# Reading a minibinder's interface with GldH

The target is the gliding motility lipoprotein GldH from unclassified Cryomorphaceae: MKRQLLPFLWTALLAAAAVGCSPSPEFAVVRDIPGEAWYSDSLLVFDVEIADTTATYRVEVDVRHAGTYAYRNLYVGRDVLNKGGTVYRDTAEFQLASPEGQWIGDGITGLKTVTLPYRSEGLRVPKPDTYRFRLQHLMRDEPLKGIHSVALKLYREAP

The starting binder has 90 residues: MKKKKYKDKSPGYNDFFKIFRRLFEKYYDDEDYYEFFLKFFKFLRTISDEEFLKLLKKVLENLDDDENYFEKLKKIIEEDESFKEFLKKQ

Predicted structure:
Amino acid sequence: MKRQLLPFLWTALLAAAAVGCSPSPEFAVVRDIPGEAWYSDSLLVFDVEIADTTATYRVEVDVRHAGTYAYRNLYVGRDVLNKGGTVYRDTAEFQLASPEGQWIGDGITGLKTVTLPYRSEGLRVPKPDTYRFRLQHLMRDEPLKGIHSVALKLYREAP
Amino acid sequence: MKKKKYKDKSPGYNDFFKIFRRLFEKYYDDEDYYEFFLKFFKFLRTISDEEFLKLLKKVLENLDDDENYFEKLKKIIEEDESFKEFLKKQ
């Protein structure tokens, strides 16, 4: 075996590993909730400019919440709009604690961050546009206390 | 890790939300149903747990797998006196 081939193979292997290690989102938008007091009529709005109609995006939501959040879950209403109107609309349940009552999210500072899929399917847009993602809490509390911030992240999926 | 005290939502709200979410999936693209849905959640924040449980009981007593179940549900809610009063104040 040639010595030059062995170092090259190690370099190629390390490069391949590094490429797959930490993908970053193509889009990331964060919305803070002032005073951790989320009024149901105060929708969280995330504007994302998407031009590539051939791309499929994996959409994630990061929910950051205080340890004083009172519930194991968070019910939300969601929609996505473009210039033509409503593209997508649904409701969801975000799980923030296990059935055993332990926070799912990570954090040492008193805030817990939970990463959740926005939806099970990938997202492909029908045309280039600014897509407005909106999130409304559907809890009976008014305001809902203990949600610090929500982030929307879009990752381009491999074909 | 500290003990967690979890506040239950009003009694029955988890069961109610499961029912409503399934029905929402059928009718989410009908603007009249969507507007009603939003008004109804706003209403639910204004009533007591006792009033909510009475409404939920009425909904559950009429639960079936009929194709027009959501129309029946919507009618039950629209005929509720507390909901009618809420709508007058909007």
């Amino acid at each position: 075996m040639k010595r030059q081939l062995l170092p090259f193979l190690w370099t190629a292997l390390l490069a391949a590993a590094a490429v797959g290690c930490s993908p970053s989102p193509e889009f990331a938008v964060v919305r803070d909730i002032p005073g951790e007091a989320w009024y149901s009529d105060s929708l969280l709005v995330f504007d994302v400019e998407i031009a590539d109609t051939t791309a499929t995006y994996r959409v994630e939501v990061d929910v950051r919440h205080a340890g004083t959040y009172a519930y194991r879950n968070l019910y939300v209403g969601r929609d996505v709009l473009n210039k033509g109107g409503t593209v997508y609309r649904d409701t969801a349940e975000f799980q923030l604690a296990s059935p055993e009552g332990q926070w799912i999210g990570d954090g040492i500072t008193g805030l817990k961050t939970v990463t959740l899929p926005y939806r099970s399917e990938g997202l492909r847009v029908p045309k280039p546009d600014t897509y407005r993602f909106r999130l409304q809490h559907l809890m009976r509390d008014e305001p809902l206390k203990g949600i610090h911030s929500v982030a929307l992240k879009l990752y381009r999926e491999a074909p | 890790m500290k003990k967690k005290k979890y506040k239950d939502k009003s009694p029955g709200y988890n069961d109610f939300f499961k029912i409503f979410r399934r029905l929402f999936e059928k009718y989410y693209d009908d603007e009249d149903y969507y507007e009603f849905f939003l008004k109804f959640f706003k209403f639910l924040r204004t009533i007591s747990d006792e009033e909510f449980l009475k409404l939920l009981k009425k909904v559950l007593e009429n639960l079936d797998d009929d194709e027009n179940y959501f129309e029946k549900l919507k009618k039950i809610i629209e005929e509720d006196e507390s909901f009618k009063e809420f709508l007058k104040k909007q």

The site spans target strands bearing Y75, R89, T91 and Q136, and loops bearing Y71, W103, L138 and R140. The binder's N-terminal loop lies by target Y71 and W103, its first helix crosses the strands, and its second and third helices converge on target R140.

Every structure here is predicted, and every binding outcome is computed from those models rather than measured. Each mutant is compared with the incumbent, the best design so far. Mutations always refer to the binder.

## 1. Positions 17 and 44

What do F17→Y and L44→D do? Binder F17 rests on target Y75 and L138, and the backbone of L44 hydrogen-bonds to target R140.

Predicted affinity decreases sharply, and the model finds no reliable pose. A hydroxyl may suit that greasy patch poorly, or aspartate may destabilize the second helix; the pair cannot be separated.

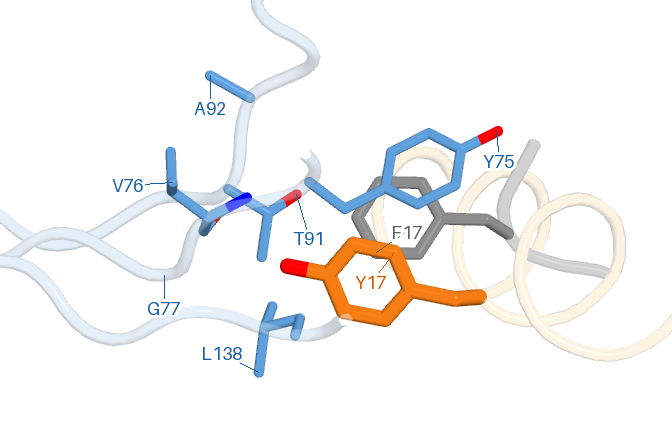
F17→Y laid onto the earlier pose near target Y75 and L138, with the old side chain gray, the new one orange and target residues blue. In every panel, a dashed line is a polar contact in that particular model; the text follows the consensus of the predictions, so the two can differ.

## 2. Positions 6 and 24

How about Y6→V with F24→Y? Binder Y6 contacts target Y71, R72, A97, G101 and W103, hydrogen-bonding to the G101 backbone. F24 lies across target R89, D90 and T91.

This mutant is predicted to bind more tightly and becomes the incumbent. V6 keeps most of the packing, without A97 or the hydrogen bond, while Y24 keeps its neighbors. Tyrosine may suit that polar strand surface, though neither mutation is tested alone.

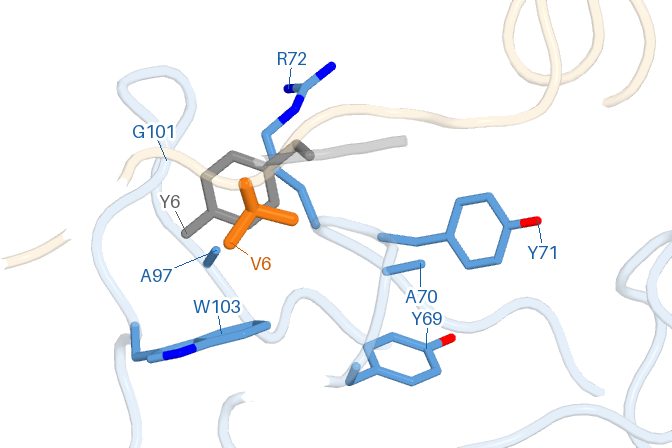
Y6→V beside target Y71, R72, G101 and W103.

## 3. Positions 4, 6 and 21

What follows from K4→I, V6→Y and R21→K? Binder K4 grazes target G101, V6 sits against Y71, R72, G101 and W103, and R21 brushes T91 through E93.

The modelled interaction gets much weaker. I4 finds no lasting partner, Y6 retains only target R72, and K21 hydrogen-bonds to the target's T91 backbone. The N-terminal loop seems to loosen, but the cause is unresolved.

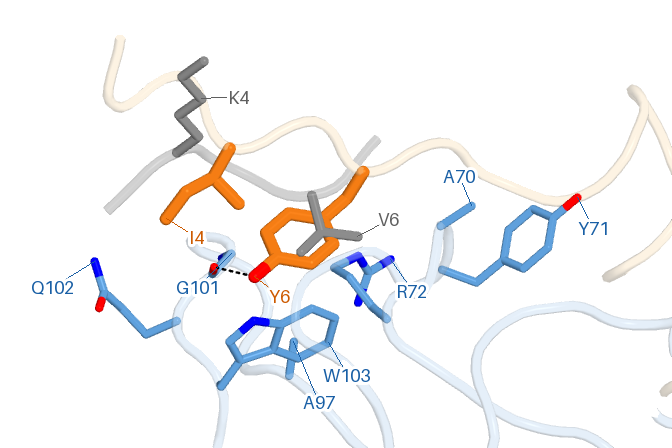
V6→Y and K4→I near target Y71, R72 and W103.

## 4. Positions 10, 34 and 49

Where do S10→I, Y34→F and D49→Y lead? Binder S10 lightly touches target Y71 and R140, Y34 leans on R89, and D49 forms a salt bridge with R140.

The predicted effect is strongly negative, with no dependable pose. Each mutation removes a hydroxyl or charge beside a target arginine. Losing the salt bridge is a plausible cause, though not an isolated one.

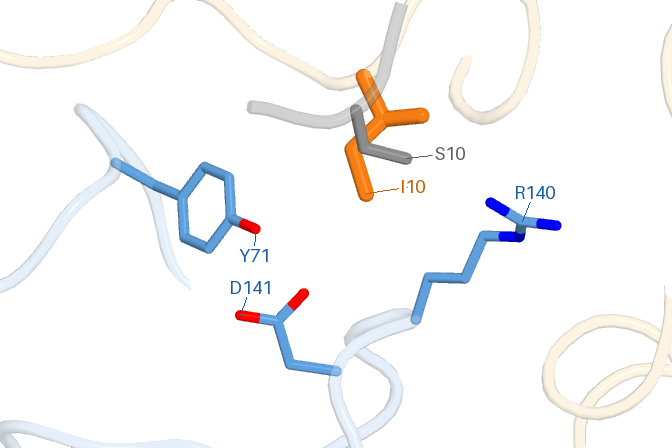
S10→I beside target Y71, R140 and D141.

## 5. Positions 10, 28 and 52

And S10→T, Y28→L and F52→Y? Binder S10 skims target Y71 and R140, Y28 holds R89 through packing and a backbone hydrogen bond, and F52 lies against R140.

The set is predicted to impair binding severely. T10 and Y52 keep their predecessors' contacts, but L28 scarcely reaches target R89, and binder Y13 loses its bond to the target's L138 backbone. Either lost hydrogen bond could matter.

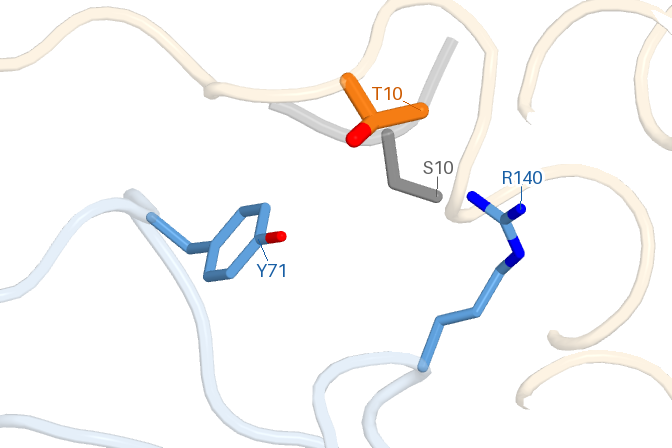
S10→T beside target Y71 and R140.

## 6. Positions 6, 28 and 29

What happens with V6→Y, Y28→G and D29→K? Binder V6 nestles among target Y71, R72, G101 and W103, Y28 engages R89, and D29 has no regular partner.

Predicted affinity increases, and all three mutations carry forward. Y6 contacts target Y71, R72 and G101, and K29 grazes R89. G28 keeps the backbone bond to R89 without any side chain, so this loop's backbone shape may matter more than its bulk. V6→Y alone evidently cannot explain mutant 3.

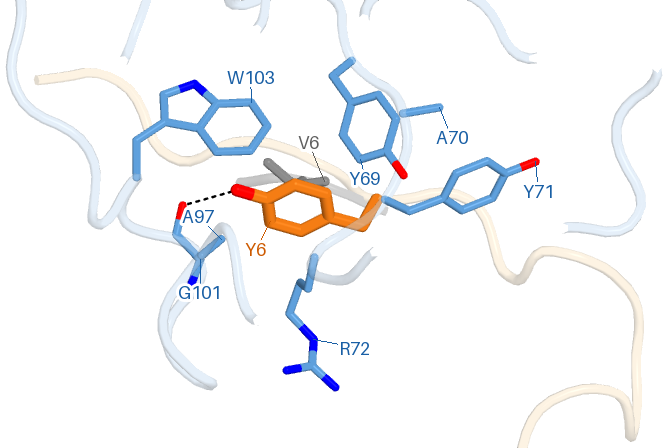
V6→Y beside target Y71, R72 and G101.

## 7. Positions 13, 38 and 47

How do Y13→R, L38→I and I47→V fare? Binder Y13 contacts target Y75, M139 and R140 and hydrogen-bonds to the L138 backbone. L38 brushes target Q136, and the I47 backbone bonds to R140.

This mutant is predicted to bind far more weakly, and its pose shifts. I38 still brushes target Q136, V47 loses contact, and R13 sits close to target R140. Trading a well-seated ring for a repelling charge is the likeliest explanation.

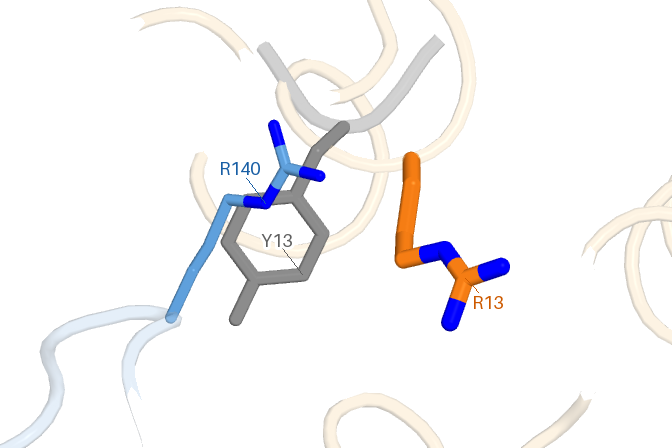
Y13→R near target R140, with the old binder laid onto the new pose.

## 8. Positions 10, 24 and 45

What comes of S10→E, Y24→E and R45→H? Binder S10 hydrogen-bonds to target R140, and Y24 covers R89 through T91. R45 contacts target R140 and E142 and hydrogen-bonds to S40 and the H137 and M139 backbones.

Predicted affinity decreases steeply, and no trustworthy pose emerges. Histidine is probably too short to reproduce arginine's network, while E24 would bring a like charge near target D90.

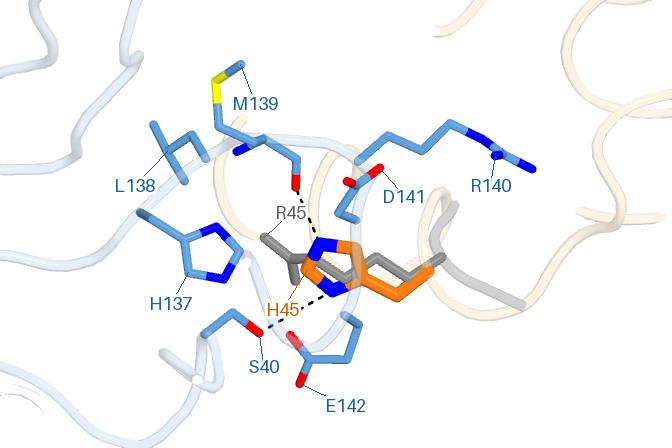
R45→H near target S40, H137, M139 and E142.

## 9. Positions 9 and 34

What about two new rings, K9→W and Y34→H? Binder K9 lies along target Y71, Y75 and M139 and hydrogen-bonds to N73. Y34 rests on target R89.

The modelled interaction gets far weaker. H34 still meets target R89, but W9 has no stable contact. A rigid indole probably cannot follow lysine's slender path or supply its terminal hydrogen bond.

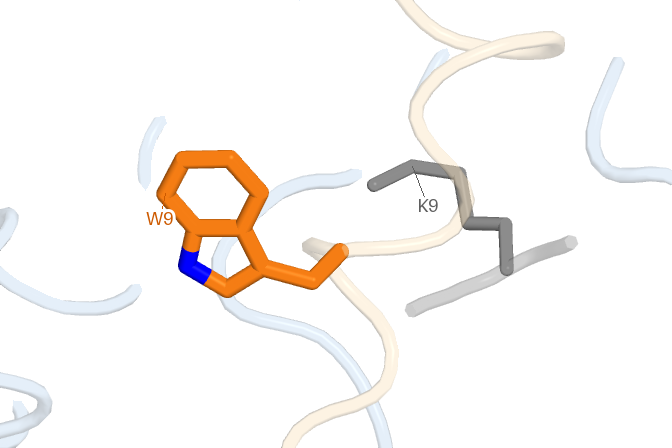
K9→W, with the old binder laid onto the new pose and no target residue near enough to draw.

## 10. Positions 6, 24 and 45

What do Y6→D, Y24→R and R45→Q bring? Binder Y6 touches target Y71, R72 and G101, Y24 spans R89 through T91, and R45 bonds to S40, H137 and M139.

The predicted effect is heavily negative, leaving no credible pose. As in mutant 8, the ring at 24 and the arginine at 45 disappear together. At least one probably matters, although D6 may contribute.

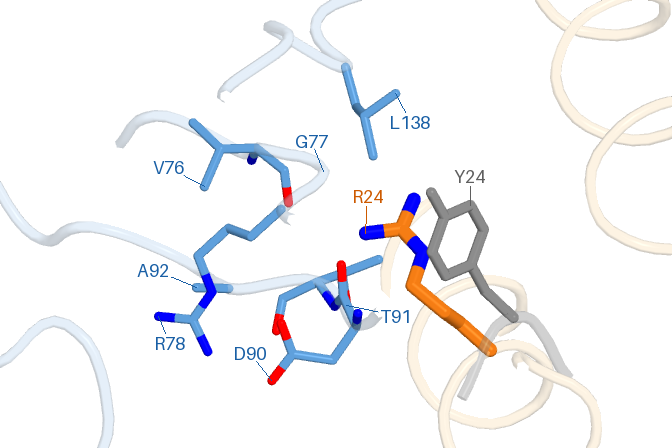
Y24→R laid onto the earlier pose near target D90, T91 and L138.

## 11. Positions 4, 10 and 38

How does the interface respond to K4→I, S10→N and L38→Q? Binder K4 leans on target W103, S10 hydrogen-bonds to R140, and L38 just reaches Q136.

The combination is predicted to improve binding and becomes the incumbent. I4 tucks against target A70, Y71, R72 and W103, and the backbones of binder I4 and K2 pair with target G101 and W103. N10 keeps the bond to target R140 and packs against Y71, while Q38 hydrogen-bonds to Q136.

All three plausibly help. Yet I4 found no partner in mutant 3, so its fit seems to depend on context.

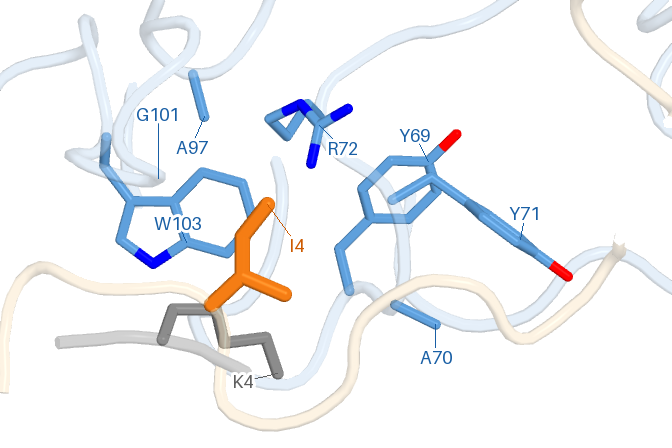
K4→I among target A70, Y71, R72 and W103.

## 12. Positions 14, 18 and 65

What do N14→D, K18→E and D65→E change? Binder N14 hydrogen-bonds to target N73 and Y75, while K18 and D65 make no sustained target contact.

Predicted affinity is about the same, so the incumbent stays. D14 preserves both bonds, though its charge lies near target E93, and E18 and E65 remain unengaged. Aspartate's similar shape probably lets it stand in for asparagine.

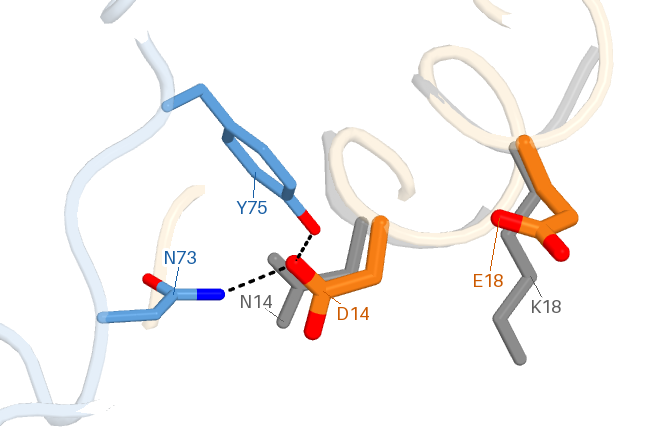
N14→D and K18→E, with target N73 and Y75.

## 13. Positions 14, 52 and 80

What if N14→D comes with F52→L and D80→N? Binder N14 bonds to target N73 and Y75, F52 rests against R140, and D80 has no consistent partner.

The predicted effect is neutral, and nothing carries forward. D14 now only packs against target Y75, L52 grazes R140, and N80 stays uninvolved. Binder F37 gains contact with target L138, perhaps offsetting the losses.

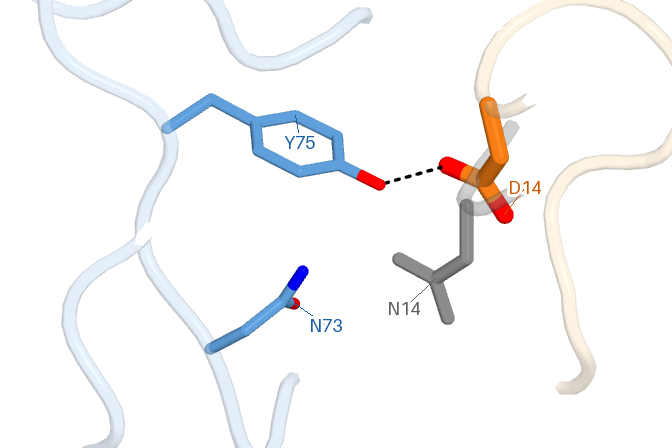
N14→D beside target N73 and Y75.

## 14. Positions 20 and 21

How do F20→T and R21→K play out? Binder F20 makes no persistent target contact, while R21 hydrogen-bonds to both the side chain and backbone of target T91.

This mutant is predicted to bind more weakly. T20 and K21 merely brush target T91. Arginine's broad guanidinium may hold it better, consistent with R21→K also appearing in mutant 3, but removing F20 could disturb the binder's own packing.

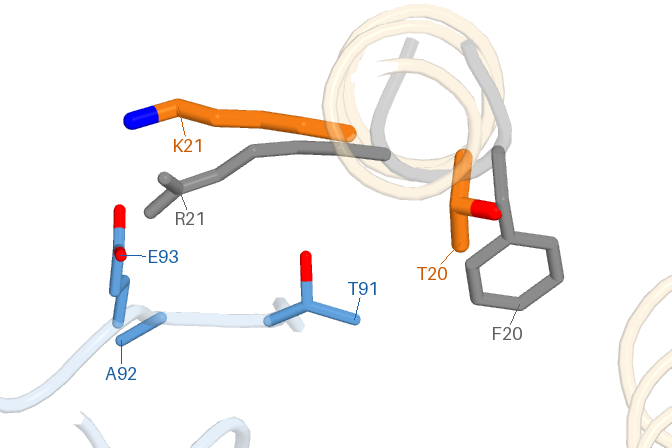
R21→K and F20→T near target T91, A92 and E93.

## 15. Positions 8, 14 and 52

What results from D8→S, N14→D and F52→L? Binder D8 has no steady partner, N14 bonds to target N73 and Y75, and F52 meets R140.

The modelled interaction is essentially unchanged, and the incumbent remains. S8 stays unengaged, D14 keeps the bond to target Y75, and L52 again skims R140. The substitutions at 14 and 52 appear tolerated.

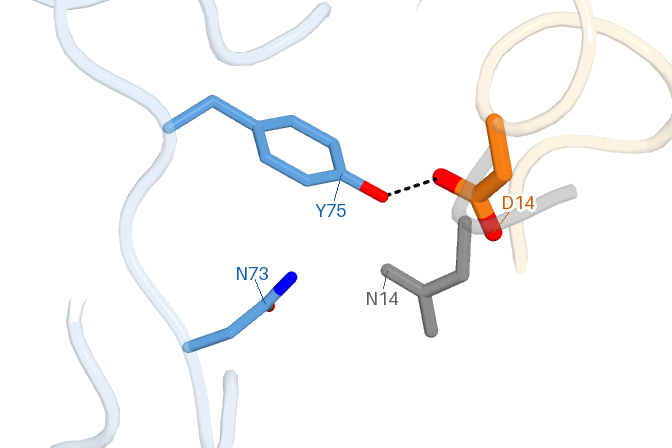
N14→D with target N73 and Y75.

## 16. Positions 7 and 52

Where does K7→G with F52→L take us? Binder K7 has no lasting target contact, and F52 lies on target R140.

The pair is predicted to impair binding greatly, and no convincing pose forms. Since mutants 13 and 15 tolerate L52, suspicion falls on G7. Lost contacts cannot explain that, but glycine may make the N-terminal loop too flexible.

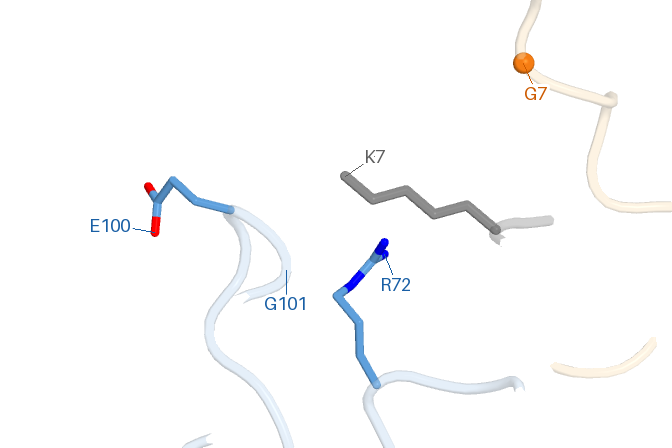
K7→G laid onto the earlier pose near target R72, E100 and G101.

## 17. Positions 7, 20 and 35

What about K7→G, F20→T and E35→K? None of the three original binder residues touches the target consistently.

Predicted affinity decreases drastically, and the binder adopts a different pose. The G7 backbone bonds to target N73, T20 meets E142, and K35 has no partner. G7 and T20 each appear in another unfavorable mutant, suggesting that residues without target contacts can still maintain the binding shape.

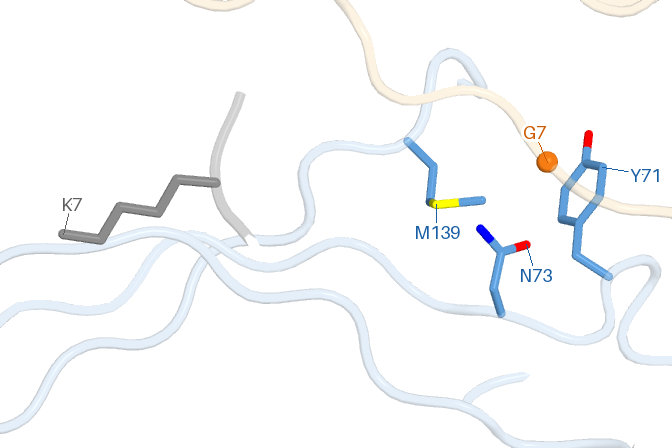
K7→G near target Y71, N73 and M139, with the old binder laid onto the new pose.

## What GldH asks of a binder

The best design overall is mutant 11: MKKIKYKDKNPGYNDFFKIFRRLYEKYGKDEDYYEFFQKFFKFLRTISDEEFLKLLKKVLENLDDDENYFEKLKKIIEEDESFKEFLKKQ

It carries K4→I, S10→N, F24→Y, Y28→G, D29→K and L38→Q, with position 6 back at tyrosine. It is predicted to bind far more tightly than the start, through a confidently modelled interface.

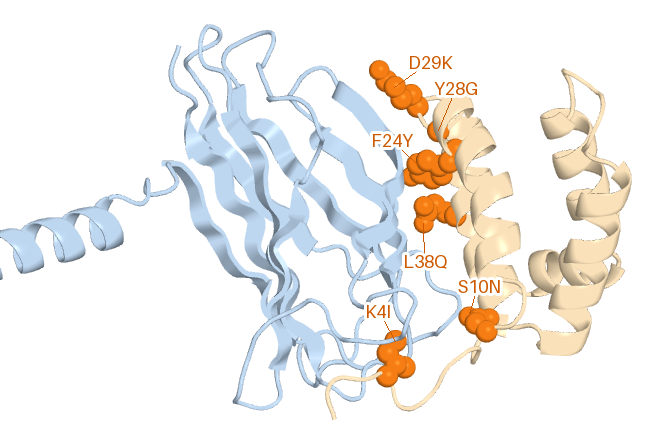
The final complex, with the target pale blue, the binder pale orange and side chains that differ from the start as orange spheres.

The predictions favor a binder that surrounds target R140 with a small polar residue at 10, an acid at 49 and backbone hydrogen bonds from 44, 47 and 48. Arginine at 45 ties into the same target loop. Binder rings at 13, 17 and 41 cover the patch around target Y75 and L138.

Along the strands, the models favor binder R21 at target T91, a ring at 24, and glutamine at 38 facing target Q136. Target R89 takes a salt bridge from binder E31, packing from Y34 and a backbone bond from G28. At the N-terminus, isoleucine at 4 fits by target Y71 and W103, helped by backbone pairing, with slender lysine at 9.

The same predictions argue against glycine at 7, tryptophan at 9, arginine at 13, charge at 24, shorter residues at 21 or 45, and losing the acid at 49. Because mutations always come in groups, each of these warnings remains an inference.